# Shaping a minibinder against a Kineosporia DUF4440 protein

The target is a DUF4440 domain-containing protein from Kineosporia, possibly just one domain of it, and the binder is an 88-residue helical miniprotein.

Target sequence: MDQAWQIEQEFWQASSDEVGPQQWFAKYMETDGFIVLPNRVVNRDDLVHGWHDRKPLKSWTLGEPSFTVIEGGNLVIRYEAHFEADWLPSYDAFITSVYVWGTGHWTLVCRTHTPRGSFPF

Starting binder: MYREMARELMKFLRENPNATDDEAFEELKKVVRKYYEKQGASEEEVEKKVKEANSYHPGFEILIGYSPVDLEEALERFFKFLIKKLDQ

Structure prediction before any mutation:
Amino acid sequence: MDQAWQIEQEFWQASSDEVGPQQWFAKYMETDGFIVLPNRVVNRDDLVHGWHDRKPLKSWTLGEPSFTVIEGGNLVIRYEAHFEADWLPSYDAFITSVYVWGTGHWTLVCRTHTPRGSFPF
Amino acid sequence: MYREMARELMKFLRENPNATDDEAFEELKKVVRKYYEKQGASEEEVEKKVKEANSYHPGFEILIGYSPVDLEEALERFFKFLIKKLDQ
Repeated sequence: MDQAWQIEQEFWQASSDEVGPQQWFAKYMETDGFIVLPNRVVNRDDLVHGWHDRKPLKSWTLGEPSFTVIEGGNLVIRYEAHFEADWLPSYDAFITSVYVWGTGHWTLVCRTHTPRGSFPF
Repeated sequence: MYREMARELMKFLRENPNATDDEAFEELKKVVRKYYEKQGASEEEVEKKVKEANSYHPGFEILIGYSPVDLEEALERFFKFLIKKLDQ
């Protein structure tokens, strides 16, 4: 559980780096993994290869995680996230990330966003 | 002027109900182009501003994902935010 949470936090660190999170997705995301954003579903290939002029996050804050262990080695992590970016003044969401334990490592199967709070513009 | 920009994009959306979010953003960039042309910007500066607008595509996607009750007002606020950023 702590290892998967550390990997999840590394995603947020990578998203604030100029390089971006593409290498994080290549390393930690299942081949058939996906992210459900507020308005679209994005697959791993799009996250690794197909990203445009997105600028890094300026700041981010994560709430305390909740963990649910599901039979078969699955882990559900739920937390609140807040971030700010040059392209988005503020964003609040409930985040759900599903990880599976493979041979010695955690990999992300999917992540979902449920926006919360005030309209950011 | 931001209200006029929002109304222009709303007209496109009403006339093109099956437009994808990517198609809507391309139309948004045309509205941005028109704005800078009316401001008297050179063709070179207009192209620079329109290209720079691509950095805000993720913000536009988030706006749509909020499913705002008053989309025209939300678009007006987005154009105001965007133009202020492009003018920095």

The target's site combines a hydrophobic surface, including W87, L88, Y91, F119 and F121, with polar residues such as N39, R40 and D86. The binder meets it mainly through helices 3 and 4. All structures and binding outcomes here are computed, and none has been checked by experiment.

## Mutant 1

Could E61->L/L63->R/F78->L give the binder a tighter hold? No, the predicted hold is far looser, with no reliable pose. Binder E61 loses the charge that pairs with target R40, L63 turns charged beside target F119 and F121, and F78 gives up its ring against F121. Any of these could be costly.

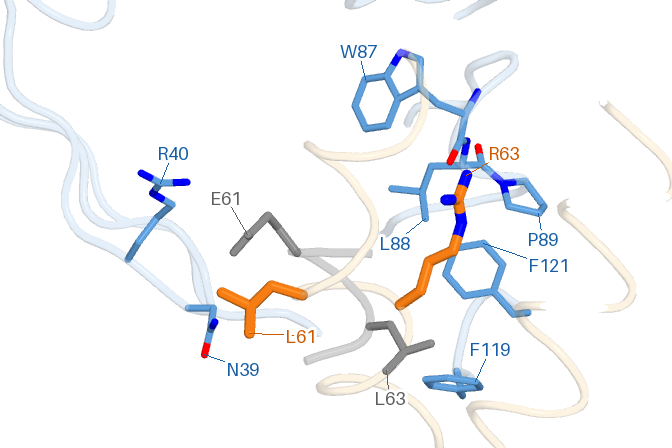
L63->R and E61->L laid onto the earlier pose near target R40, F119 and F121, with old side chains gray, new ones orange and target residues blue. In every panel, a dashed line is a polar contact in that particular model; the text counts only contacts that most of the models share.

## Mutant 2

What happens to binding with Y56->I/P58->D/I62->L? It is predicted to weaken greatly, and the binder's placement becomes uncertain. Binder Y56 and P58 both rest against target W87, while I62 meets P38, L88 and Y91. Losing a ring and adding a charge may suit this greasy patch poorly.

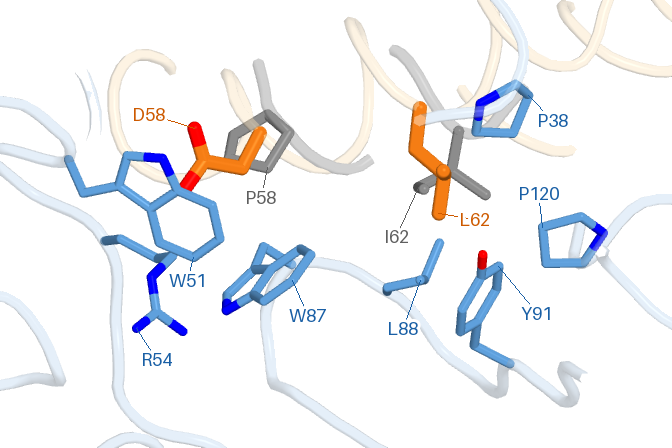
I62->L and P58->D near target P38, R54, W87, L88 and Y91.

## Mutant 3

True or false: I62->W would favor binding. False; predicted binding is about the same, so the starting design stays. The tryptophan keeps isoleucine's partners and adds target L37, F83 and W87, but binder D21 loses its hydrogen bond to target N39. Gain and loss may cancel.

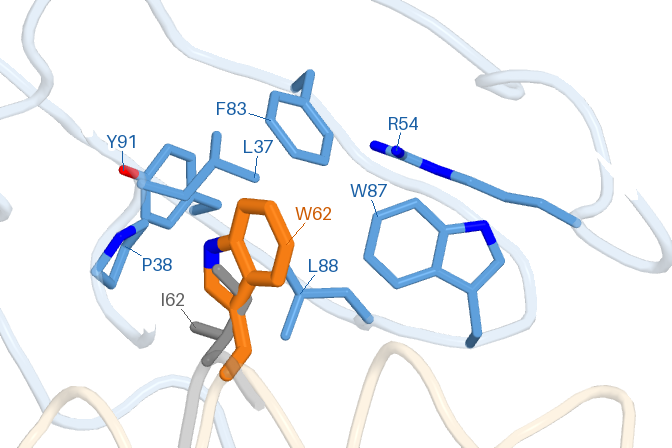
I62->W among target L37, P38, F83, W87, L88 and Y91.

## Mutant 4

Could N54->S/F78->Y tighten the grip? No, the modelled grip is much weaker, and no dependable pose emerges. Binder N54 only grazes target D53, whereas F78 lies against target F121. A hydroxyl may be unwelcome in that nonpolar contact, though the two substitutions cannot be separated.

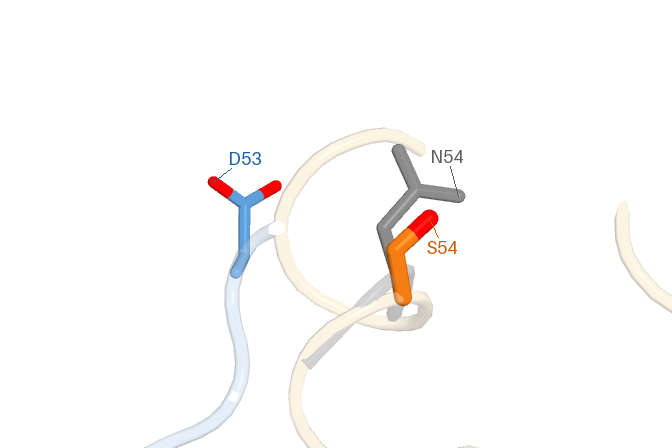
N54->S laid onto the earlier pose beside target D53.

## Mutant 5

What if we go with P58->S/F81->H? Predicted binding improves, and this becomes the working design. Serine keeps proline's contacts with target R54 and W87. Histidine gives up phenylalanine's contact with target W87, keeps P89 and F121, and hydrogen-bonds to the D86 backbone. A polar ring plausibly suits this border between greasy and polar surface. Binder E52 also gains a salt bridge to target K55, so the credit is hard to assign.

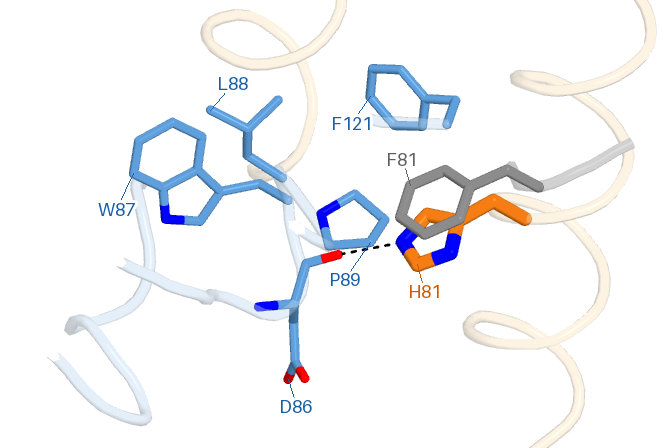
F81->H near target D86, W87, P89 and F121.

## Mutant 6

True or false: relative to the working design, A74->D would favor binding. False; it is predicted to disfavor binding strongly. Binder residue 74 touches target F119 both before and after, so lost contact is no explanation. The likely problem is a larger, charged group pressed against a ring that offers no compensating charge.

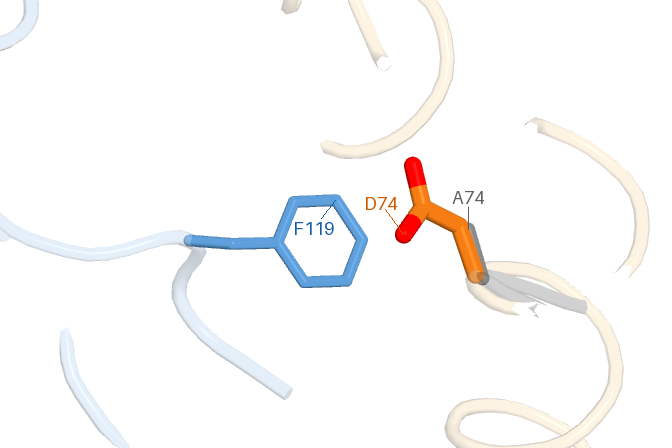
A74->D beside target F119.

## Mutant 7

Could S58->I/Y66->A/H81->F make the binder hold on more firmly? No, the computed hold is far looser, with no trustworthy pose. Alanine removes the binder ring that spans target Y91, P115, F119 and P120. Phenylalanine cannot make H81's hydrogen bond to target D86, and isoleucine adds bulk beside target R54 and W87. Since the starting design accommodates F81, the other two are likelier suspects.

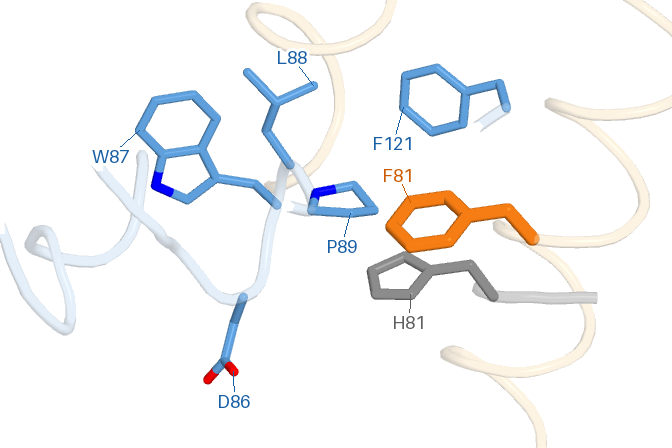
H81->F near target D86, W87, P89 and F121.

## Mutant 8

How does binding respond to S58->F/G59->I? The prediction is much weaker binding and no settled placement. Binder S58 sits against target R54 and W87, and G59 lies just within reach of W87, L88 and F121. Two large side chains here probably crowd the helix away from the target.

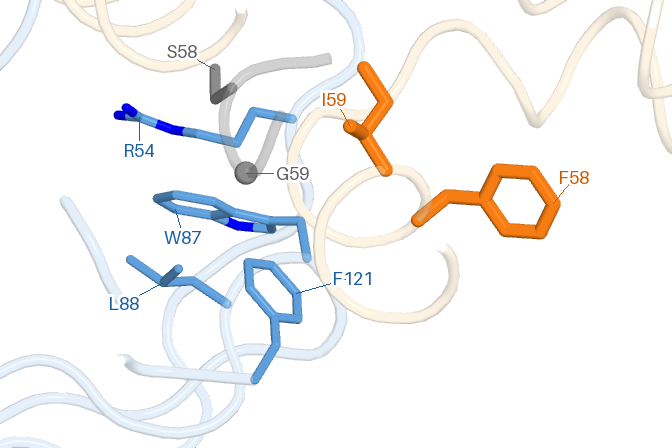
S58->F and G59->I laid onto the earlier pose near target R54, W87, L88 and F121.

## Mutant 9

True or false: I62->W would favor binding in the present working design. True, according to the prediction, and it is carried forward. Here isoleucine touches only target L88 and Y91, while tryptophan adds L37, P38, F83 and W87. That broader burial apparently outweighs the loss of binder D21's hydrogen bond and E52's salt bridge. The same substitution is neutral in mutant 3, so its value seems to depend on the surrounding design.

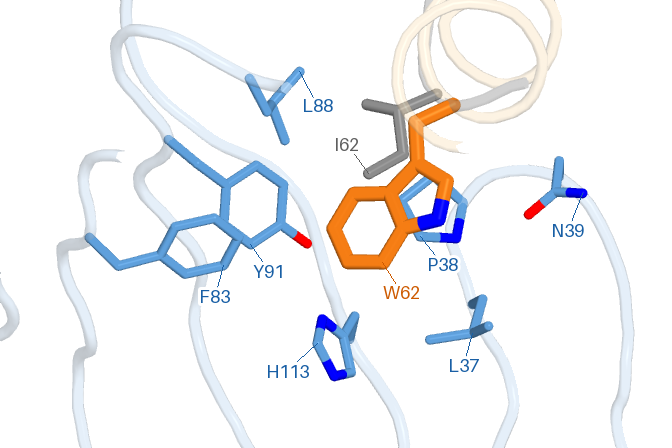
I62->W among target L37, P38, F83, L88, Y91 and H113.

## Mutant 10

Could Y56->F/L63->M/I64->L give a tighter hold? Yes, the predicted hold is tighter, and all three join the working design. Binder residue 56 still meets target D86 and W87, residue 63 still meets F119 and F121, and residue 64 has no lasting contact either way. Elsewhere, binder W62 reaches target H113 and R77 reaches F119. A subtly better fit is plausible, but the contacts single out no substitution.

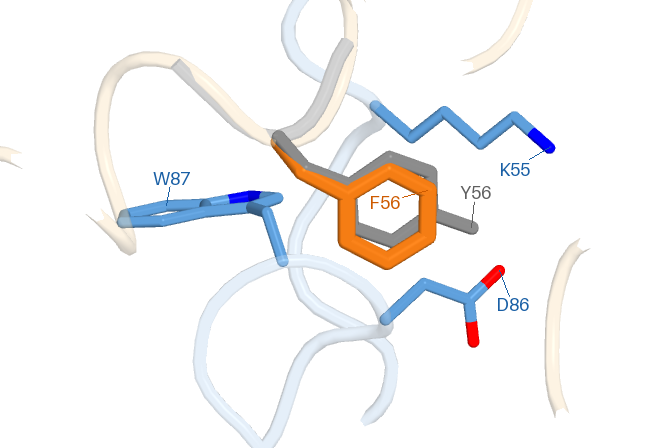
Y56->F near target K55, D86 and W87.

## Mutant 11

What happens with L13->K/D21->V/E61->D? Binding is predicted to improve, making this the working design. Binder residue 13 stays off the interface, and residue 21 only brushes it. The shorter D61 keeps glutamate's hydrogen bond to target N39 and salt bridge to R40, adding a backbone hydrogen bond to N39 and close packing against R40. Binder D22 also regains its salt bridge to R40. This fuller polar network may explain the gain, though D61 is not tested alone.

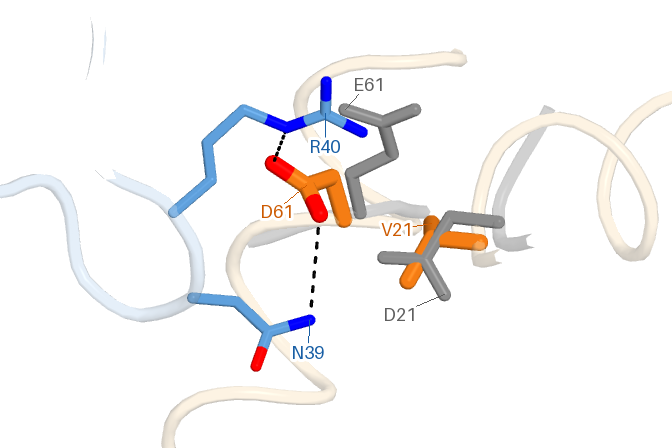
E61->D and D21->V beside target N39 and R40.

## Mutant 12

True or false: D22->N/F78->L would favor binding. False; modelled binding is weaker. Neutral asparagine loses the salt bridge to target R40 and finds no lasting replacement. Leucine still touches target F121, though with a smaller side chain. The missing charge is the more visible loss, but both may matter.

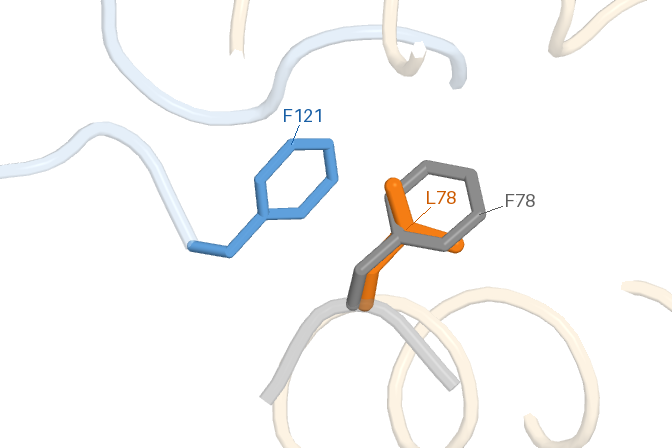
F78->L against target F121.

## Mutant 13

Could D22->E/S55->V/G65->N strengthen the hold? No, the expected hold is far looser, and the pose is unresolved. Glutamate keeps the charge facing target R40 but changes its reach. Valine replaces a polar contact with target D53, and asparagine adds a side chain where glycine skims target P38 and N39. Crowding is one possible cause.

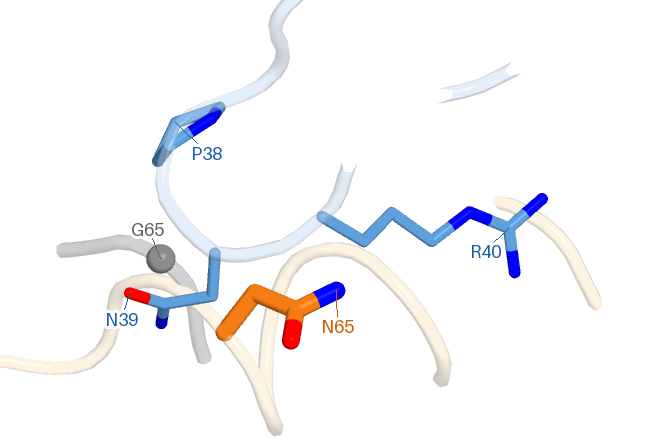
G65->N near target P38, N39 and R40.

## Mutant 14

What becomes of binding with D22->R/F56->I/D61->N? It drops sharply in the prediction, leaving no credible pose. Both binder acids that pair with target R40 disappear, and one becomes a positive charge that should repel it. The binder also loses its ring against target W87.

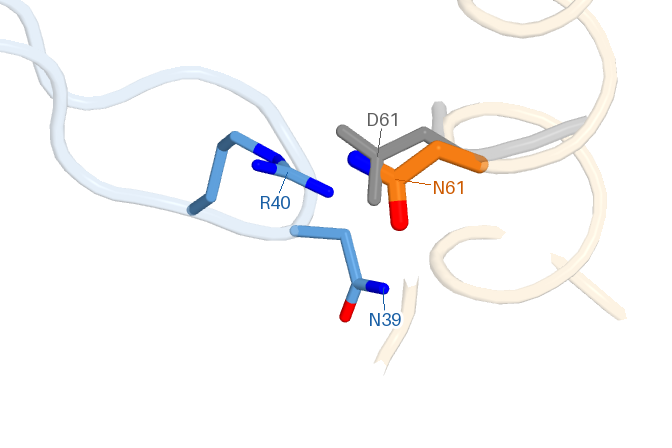
D61->N laid onto the earlier pose beside target N39 and R40.

## Mutant 15

True or false: A74->Y would favor binding. False; computed binding is far weaker. Tyrosine still touches target F119, but binder D61 loses its packing against target R40, and W62 loses H113. The bulky ring may shift the whole binder. With aspartate also faring badly, position 74 appears to need a small side chain.

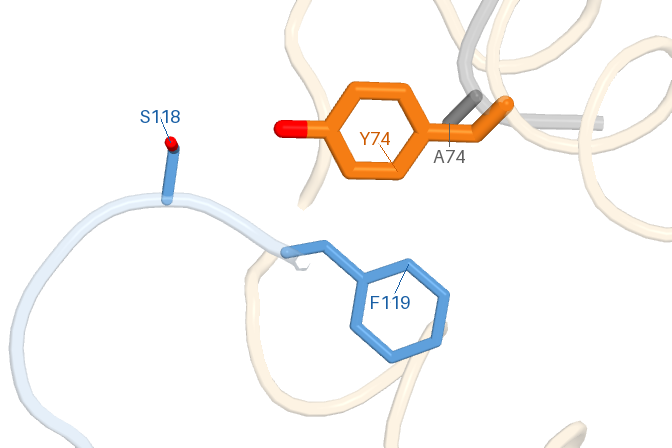
A74->Y near target S118 and F119.

## Mutant 16

Could E52->L/S55->T/F56->E give a firmer hold? No, the predicted hold is much looser, with no convincing placement. Leucine removes a charge near target K55, and threonine adds a branch beside target D53. Glutamate replaces the ring against target W87 and puts an acid next to D86, the most obvious mismatch of the three.

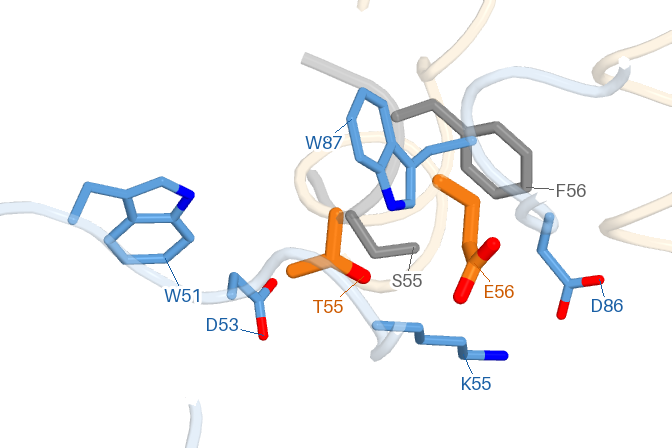
F56->E and S55->T laid onto the earlier pose near target D53, K55, D86 and W87.

## What does this target want?

The best design is mutant 11, which accumulates the substitutions of mutants 5, 9, 10 and 11. It is predicted to bind far better than the start, with a confidently modelled interface.

Final binder: MYREMARELMKFKRENPNATVDEAFEELKKVVRKYYEKQGASEEEVEKKVKEANSFHSGFDWMLGYSPVDLEEALERFFKHLIKKLDQ

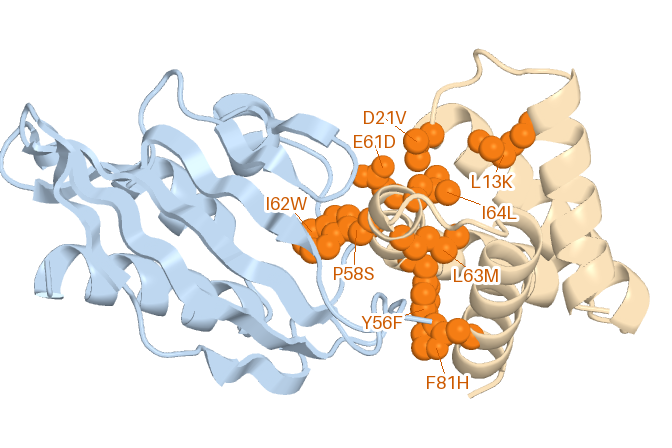
The whole final complex, with the target pale blue, the binder pale orange and side chains that differ from the start as orange spheres.

The predictions favor a hydrophobic center, with binder W62 in the pocket around target L37, F83, L88 and Y91, and an aromatic residue at 56 against target W87. Binder M63, Y66 and F78 cover the target's F119 to F121 stretch. At the edges, they favor aspartates at binder 22 and 61 facing target R40, and histidine at 81 bonding to the target D86 backbone.

They also favor keeping binder positions 58, 59, 65 and 74 small. The evidence is firmest for A74, since the others change only in combination. The changes to avoid, on these predictions, are bulk at those close approaches, new charges against the target's aromatic rings, and loss of the acids beside target R40.